# Antibody design against a type II toxin-antitoxin system YafQ family toxin

Target, a YafQ family toxin from Pseudomonadota: MRTIKRSSQFKTDYKRELKGSHAKTLDADLRAAITLLASDSQLPEHYREHALTRNWGAAGDIHIHPDLVLIYAKPVDKGKGHKDLQILRLERIGSHSDLKL

Starting Fv, with each chain (H: heavy, L: light) numbered sequentially: VH: EVQLQESGPSLVKPSQTLSLTCSVTGDSVSKREWSWIRKFPGNKLEYMGYIQSNGKTNYHPSLKSRISITRDTSKNQYYLQLNSVTTEDTATYYCASGDLDVWGAGTTVTVSS VL: DIVLTQSPATLSVTPGDSVSLSCRASQSLMFFIHWYQQKSHESPRLLIKYELDLESGIPSRFSGSGSGTDFTLSINSVETEDFGMYFCQQDEDELATFGGGTKLEIK

The predicted pose of the binder on its target:
Amino acid sequence: MRTIKRSSQFKTDYKRELKGSHAKTLDADLRAAITLLASDSQLPEHYREHALTRNWGAAGDIHIHPDLVLIYAKPVDKGKGHKDLQILRLERIGSHSDLKL
Amino acid sequence: EVQLQESGPSLVKPSQTLSLTCSVTGDSVSKREWSWIRKFPGNKLEYMGYIQSNGKTNYHPSLKSRISITRDTSKNQYYLQLNSVTTEDTATYYCASGDLDVWGAGTTVTVSS
Amino acid sequence: DIVLTQSPATLSVTPGDSVSLSCRASQSLMFFIHWYQQKSHESPRLLIKYELDLESGIPSRFSGSGSGTDFTLSINSVETEDFGMYFCQQDEDELATFGGGTKLEIK
């Protein structure tokens, strides 16, 4: 399982979402998504992972709900024979409007 | 394999400065976050602060006026300095990695006249 | 500040018993809670990270569970090597906080 890191912006986003329309399910929804991402498991079709090619390198996004998007990155080892300890970085969480998507 | 070892005095007088050293082997002190934690009599743990790979520090608010965490990359060590100690600073002091997955053996410091 | 309250303070058991150790948070946590063991004269050892993830080398008799503000460390069939202190720990943005601990001792 990848080591999970959170950006400072993600932590701010998360505090906002705790006061939002998804507050009651937020922690359960995030656990389910992050567990799949951190274990490199196959994602449900409704998450629809998209590779973002610019600002985040190996970044991706999933739609936990139609209006709740998780942006993440999976930086990998740079070919130095170290393959088992990898990072899942949580970058942003929010609506399309809040994330300016 | 990363290993950490604390060293320093076991007895410090009130109002003096407590100074501890953590010796790091198996990793570079400049490439990770490193922390200090203490365990009081009665088994209460307190996270005192840490130093980031870029050299920036973050301290527990109750200690901020008297704590300093520094490092020396040439010796691969990092340090705790706690000024103006009282008997309430009597504890076992641990160095640890920033994510607390690797700990030193701990060193007991008594603050007494 | 997030306060973690562990209960019971002491739990006396016989080897072979199954036990549960409680950790309650003063506000809702995501799964960013971790469990540590500290045996006599040793440093703390990470057992479980992120509520559920067993650290490498930790026996499968240890497991975590919980939700919201209530978290549990379970030990299925306690062995003599398991006696000692157990701490929960949560991550904040900058600084960790720990629970007060539960002492697991032989009956």

All structures and effects described here come from computational predictions evaluated at the binding interface, and none has been measured.

## CDR-L1 between helix and strand

Carrying L:S28→Y, L:F32→M and L:E92→W, the binder is predicted to attach far less firmly than the starting design, which remains the template (the best design so far). In the template, L:F32 of CDR-L1 rests against the target's strand residues I4 and R6, while L:S28 and L:E92 only graze its D27 and K11. The variant yields no reliable pose. Losing the ring may matter, as may placing bulky aromatics at two marginal sites, but the effects cannot be separated.

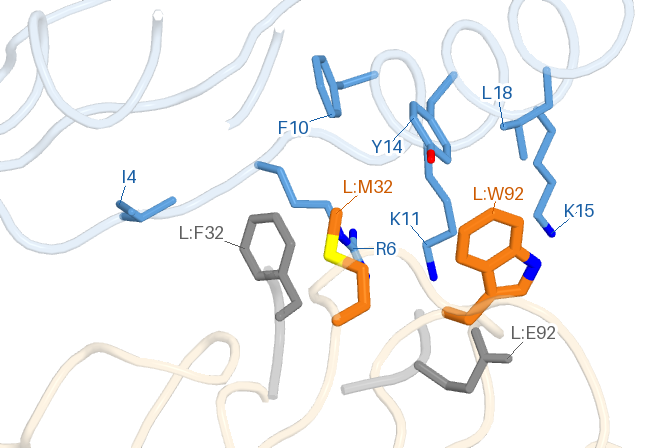
Edits L:E92→W and L:F32→M near I4, R6, K11 and Y14, with old side chains gray, new ones orange and target residues blue. The close-ups each come from a single predicted structure, whose polar contacts are dashed; the discussion ignores those that don't recur across predictions.

The variant with H:D99→N and L:M30→F is compared next, and its predicted binding is judged better. L:M30 lies on the helical residues Y14, D27 and L30; phenylalanine keeps these contacts and also reaches R31, plausibly because a broad ring covers the surface more fully. In CDR-H3, H:D99 has no steady partner, whereas the neutral asparagine hydrogen-bonds to T3. Elsewhere, L:E92 gains a salt bridge with R6, and L:D93 loses its salt bridge and backbone hydrogen bond to K11. Either edit could drive the gain, and both enter the template.

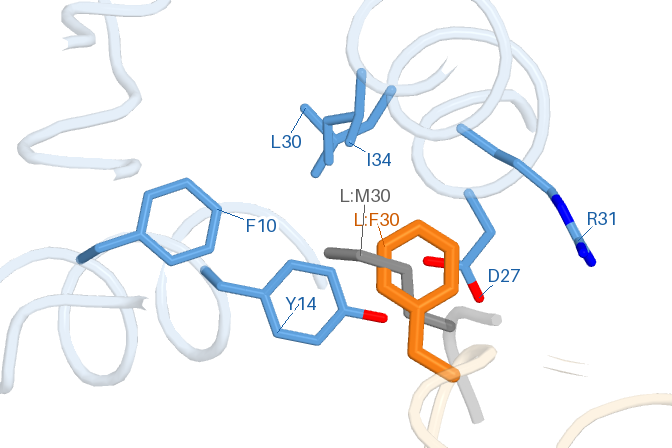
Edit L:M30→F with target residues Y14, D27, L30 and R31.

With H:N54→G, L:F30→L and L:D53→F, the model looks like neither a better nor a worse binder, so the template stands. Leucine at L:30 gives up R31, while phenylalanine at L:53, in CDR-L2, keeps the aspartate's contact with M1 and adds T35. H:54 has no stable contact in either form. L:S28 gains a hydrogen bond to Y14 and L:D91 a salt bridge with R6, but L:F31 loses touch with I4. Gains and losses may simply cancel.

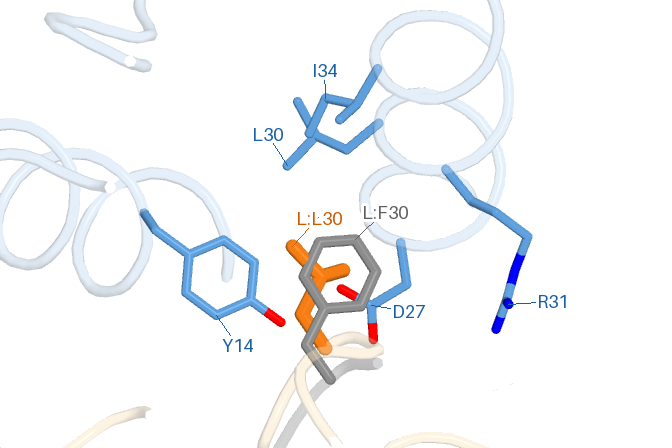
Edit L:F30→L with target residues Y14, D27, L30 and R31.

For L:F32→E together with L:D53→I, the predicted result is far worse than the template, and no dependable pose emerges. Glutamate might seem a natural partner for R6, but it removes the ring that lies on both R6 and I4 and sets a charge beside a hydrophobic side chain. That is a plausible cost, although the isoleucine introduced at the M1 contact may contribute.

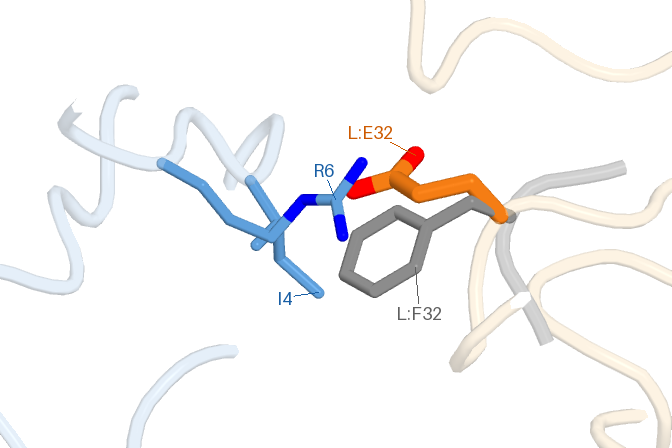
Edit L:F32→E with target residues I4 and R6.

Predicted affinity after H:Q52→S, L:F30→L and L:L52→S stands below that of the template. Leucine at L:30 now touches only D27 and L30, losing both Y14 and R31. Serine at L:52 replaces the leucine's packing against R31 with a hydrogen bond, and H:52 remains without a steady partner. The new polar contact apparently does not repay the lost nonpolar surface.

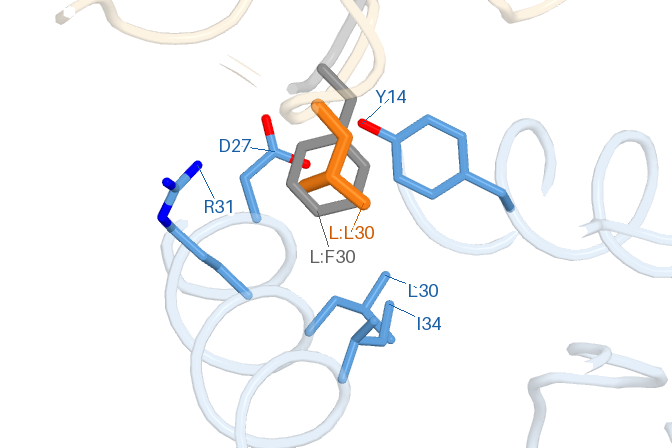
Edit L:F30→L with target residues Y14, D27, L30 and R31.

## The light chain along the target's N-terminus and helices

Carrying L:Y50→F and L:D53→Y, the binder is expected to hold the target far less firmly. L:Y50, in CDR-L2, lies against M1 and I4 and hydrogen-bonds to the I4 backbone. Phenylalanine, lacking the hydroxyl, retains only the packing on I4. Tyrosine at L:53 keeps M1 and adds packing and a hydrogen bond with T35, while L:F30 gains I34 and L:D91 forms a salt bridge with R6. That these additions do not rescue the variant suggests the backbone hydrogen bond is especially valuable, though a penalty from the new tyrosine cannot be excluded.

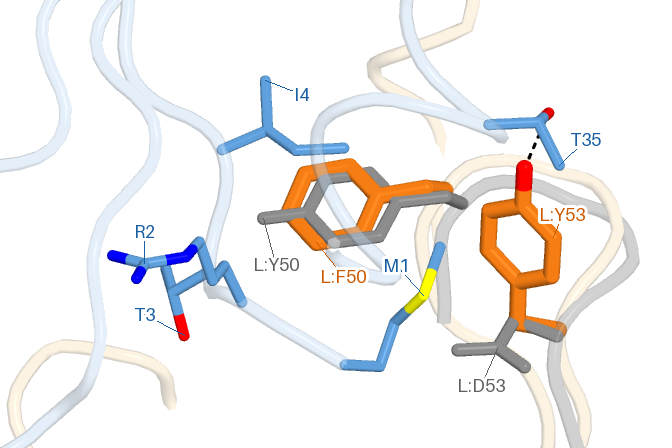
Edits L:Y50→F and L:D53→Y with target residues M1, T3, I4 and T35.

Set against the template, the variant with L:F31→M and L:A96→Y is judged better in predicted binding, and both edits are carried forward. L:F31 touches I4, R31 and I34, whereas methionine keeps only the helical pair, R31 and I34. L:96, in CDR-L3, makes no lasting target contact before or after. A flexible side chain may fit the helix more comfortably, or the tyrosine may support the binder's own loops, but the contacts do not explain the gain.

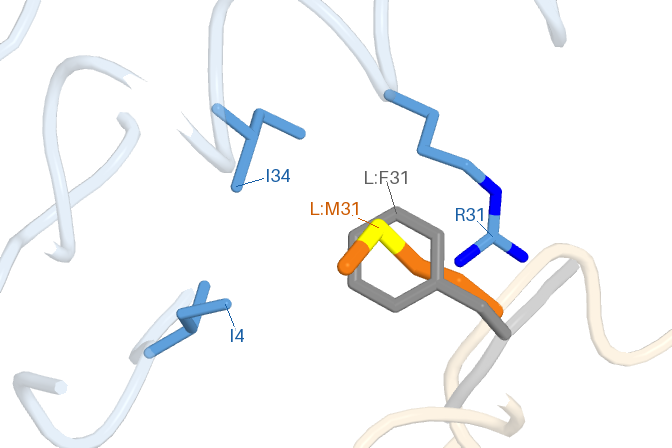
Edit L:F31→M with target residues I4, R31 and I34.

The variant with H:D27→Q, L:F30→D and L:Y50→W looks in the prediction like a far worse binder, and it cannot be placed on the target with confidence. Aspartate at L:30 brings a negative charge to a largely nonpolar patch that already includes the target's D27. Tryptophan at L:50 is bulkier than tyrosine and lacks its hydroxyl, at a site that in this template also makes a backbone hydrogen bond with R31. H:D27, which leans on K83, changes too, so no single cause can be assigned.

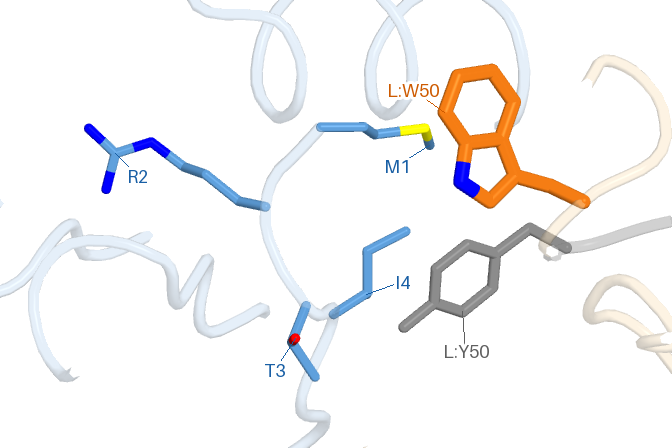
Edit L:Y50→W, laid onto the template's pose, with target residues M1, R2, T3 and I4.

For H:K31→S, L:F30→L and L:F32→Y, the computed outcome is far worse than the template, again without a trustworthy pose. H:K31 has no steady contact to lose, and leucine at L:30 has been compatible with a bound pose in earlier variants. Suspicion therefore falls on L:32, where even an added hydroxyl may be hard to accommodate against I4 and R6.

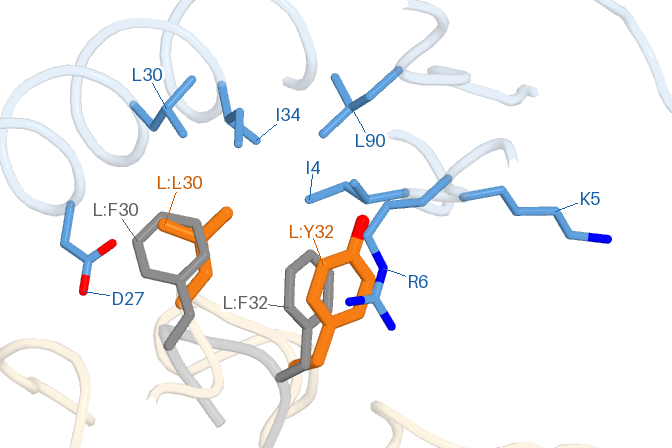
Edits L:F30→L and L:F32→Y with target residues I4, R6, D27 and L30.

## The strand from T3 to R6 and its surroundings

Modelled affinity after H:E33→V and L:F32→I falls far below that of the template. H:E33, in CDR-H1, forms a salt bridge with K5, while valine finds no steady partner. Isoleucine at L:32 still meets R6 but no longer I4, and the pose shifts. Both edits loosen the hold on the same strand, and hydrophobicity alone seems unable to replace the shape of the phenylalanine ring.

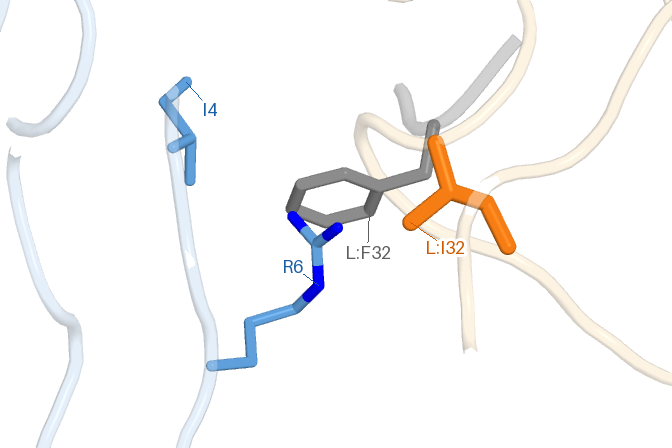
Edit L:F32→I with target residues I4 and R6.

Carrying L:K49→P and L:Y50→F, the binder is predicted to attach far more weakly, and its position on the target is unresolved. The framework residue L:K49 only brushes M1, but proline could distort the backbone leading into CDR-L2. Phenylalanine again removes the hydroxyl suited to bonding with the I4 backbone. The two edits may well compound each other.

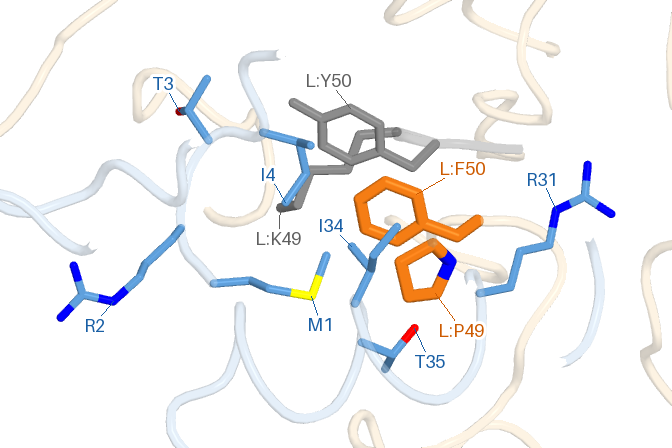
Edits L:K49→P and L:Y50→F with target residues M1, I4, R31 and I34.

When the variant with H:R32→Y, H:E33→D and L:F30→I is weighed against the template, its computed binding is judged worse. Isoleucine keeps all the partners of L:F30, and H:32 moves from K83 to L85. Aspartate at H:33 preserves the charge but loses the K5 salt bridge, probably because it is shorter. The pose shifts: L:S28 gains a hydrogen bond to D27 and L:D53 one to the M1 backbone, but H:N99 loses its bond to T3, and both L:Y50 and L:L52 lose their contacts with R31. The loss thus appears spread across the interface.

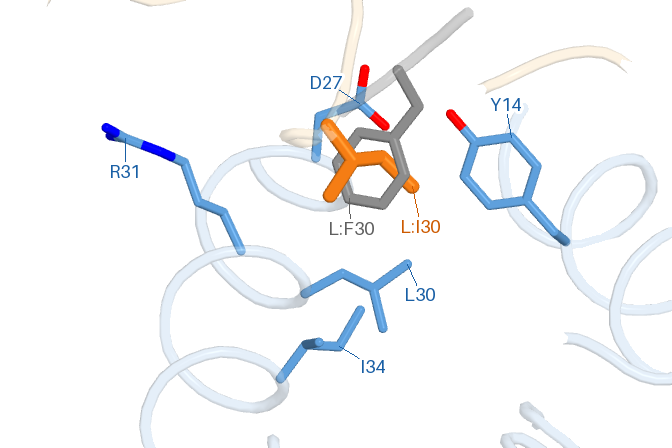
Edit L:F30→I with target residues Y14, D27, L30 and R31.

With H:N99→D and L:Y50→M, the model looks like a far worse binder than the template. The restored aspartate merely skims T3 and K5, without the hydrogen bond to T3. Methionine at L:50 still lies on I4 but loses M1 and the hydrogen bonds to I4 and R31. As the pose moves, L:M31 and L:L52 come away from R31, and L:D53 from M1. This suggests that the tyrosine helps position its neighbours, although the reversion at H:99 may share responsibility.

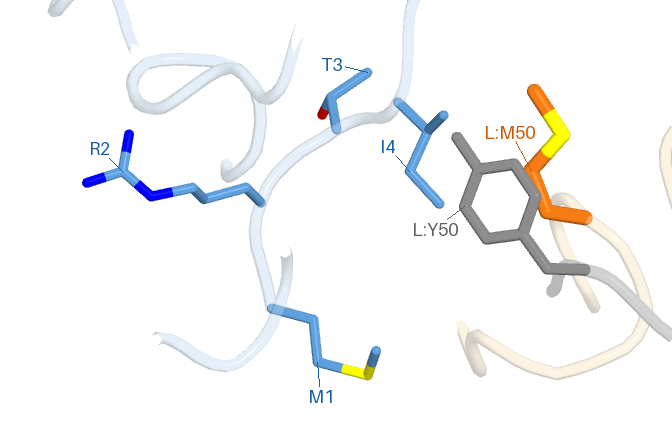
Edit L:Y50→M with target residues M1, R2, T3 and I4.

For L:Y50→R with L:D91→V, the prediction is far worse than for the template, with no credible pose. Arginine can donate hydrogen bonds, but it puts a flexible, positive side chain where a ring lay on M1 and I4, close to the target's R31. L:D91, in CDR-L3, makes a backbone hydrogen bond with R6. Valine could in principle keep that bond, but it removes a negative charge near the arginine.

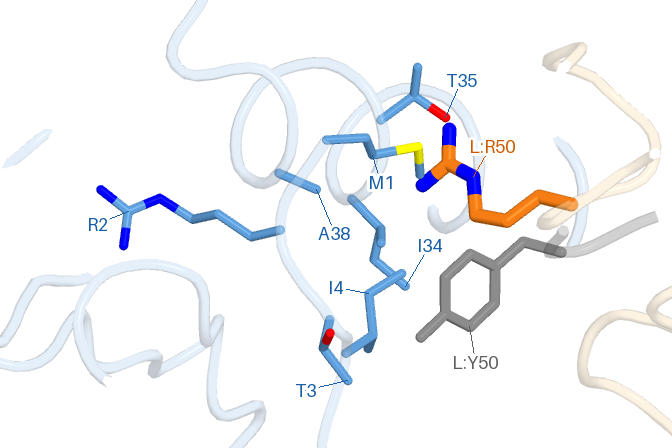
Edit L:Y50→R, laid onto the template's pose, with target residues M1, I4, I34 and T35.

## The heavy chain at T3 and the H82 loop

Expected affinity after H:K31→Q, H:R32→Y and L:F30→L lies below that of the template. Glutamine at H:31 makes only glancing contact with K78 and G79. Tyrosine at H:32 exchanges K83 for packing on H82 and L85 and a hydrogen bond to the H82 backbone, and L:D91 gains a salt bridge with R6. However, leucine at L:30 again misses R31, and L:Y50 loses its backbone hydrogen bond to that residue. The reduced hold on the helix may outweigh the additions at the loop.

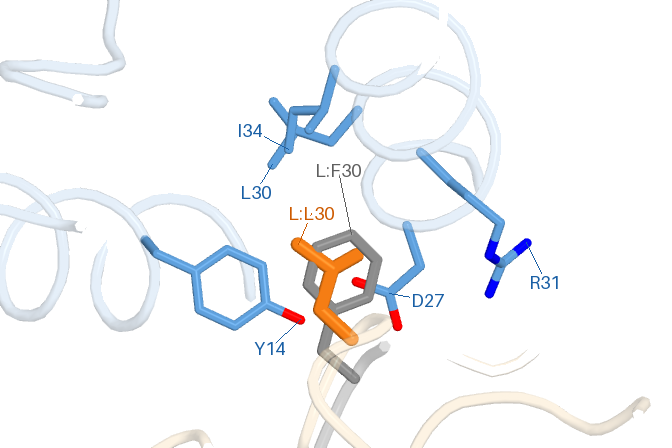
Edit L:F30→L with target residues Y14, D27, L30 and R31.

Carrying H:N99→L and L:L52→I, the binder is predicted to attach less firmly. Leucine resembles asparagine in size and still rests on T3, but its side chain cannot form the hydrogen bond. Isoleucine at L:52 keeps the packing against R31. The missing bond to T3 is the simplest explanation, although the altered branching at L:52 could also matter.

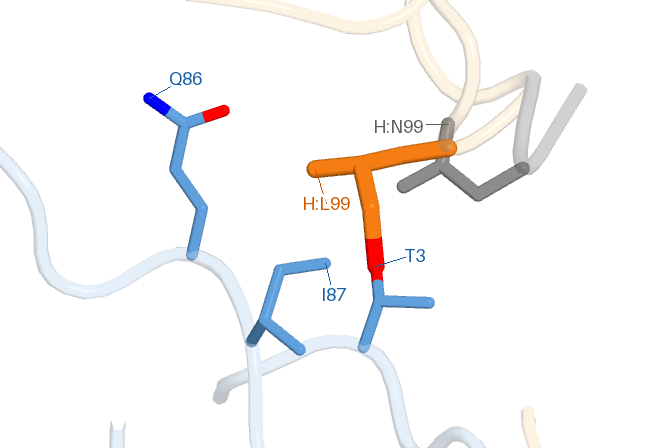
Edit H:N99→L with target residues T3, Q86 and I87.

The variant with H:K31→R, H:N54→S and L:D53→F is compared with the template, and its predicted binding is judged better. Where lysine has no steady partner, arginine at H:31 lies against H82, perhaps helped by its flat guanidinium group. Phenylalanine at L:53 again extends the M1 contact to T35, while H:54 remains without a stable contact. The same phenylalanine appeared earlier in a neutral variant that also carried L:F30→L, which may have masked a benefit, but its contribution is never isolated. All three edits are kept.

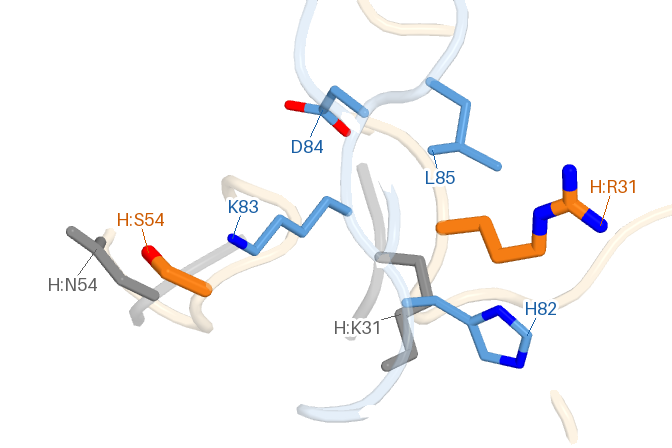
Edits H:K31→R and H:N54→S with target residues H82, K83, D84 and L85.

## What the target asks of a binder

This last variant is the best overall, with a confidently modelled interface and predicted binding far better than that of the starting design. It carries H:K31→R, H:N54→S, H:D99→N, L:M30→F, L:F31→M, L:D53→F and L:A96→Y.

Final design: VH: EVQLQESGPSLVKPSQTLSLTCSVTGDSVSRREWSWIRKFPGNKLEYMGYIQSSGKTNYHPSLKSRISITRDTSKNQYYLQLNSVTTEDTATYYCASGNLDVWGAGTTVTVSS VL: DIVLTQSPATLSVTPGDSVSLSCRASQSLFMFIHWYQQKSHESPRLLIKYELFLESGIPSRFSGSGSGTDFTLSINSVETEDFGMYFCQQDEDELYTFGGGTKLEIK

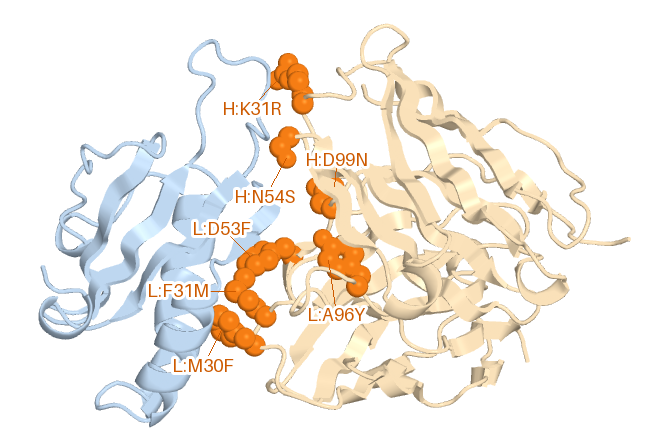
The final complex, with the target pale blue, the binder pale orange and side chains that differ from the start shown as orange spheres.

The predictions favor a binder that grips the target's N-terminal strand and the adjoining helical face together. On the strand, they favor tyrosine at L:50, lying on M1 and I4 and bonding to the I4 backbone, and phenylalanine at L:32, spanning I4 and R6. Every variant that replaces either fares far worse, though always with other edits present. Polar partners complete this grip: asparagine at H:99 for T3, glutamate at H:33 for K5, and L:D91 and L:E92 for R6, with the backbone of L:E92 also bonding to K11.

On the helices, the favored side chains are mostly nonpolar: phenylalanine at L:30 across Y14, D27, L30 and R31, methionine at L:31 on R31 and I34, and leucine at L:52 on R31, whose charge is met by L:E51. At the edges, phenylalanine at L:53 covers M1 and T35, and arginine at H:31 reaches H82.

The predictions argue against placing charges at the aromatic positions L:30, L:32 and L:50, shrinking L:F30, shortening H:E33, or giving up the hydrogen bond to T3. Even close analogues of L:F32 and L:Y50 are best avoided, and new peripheral contacts do not appear to compensate for disturbing this core.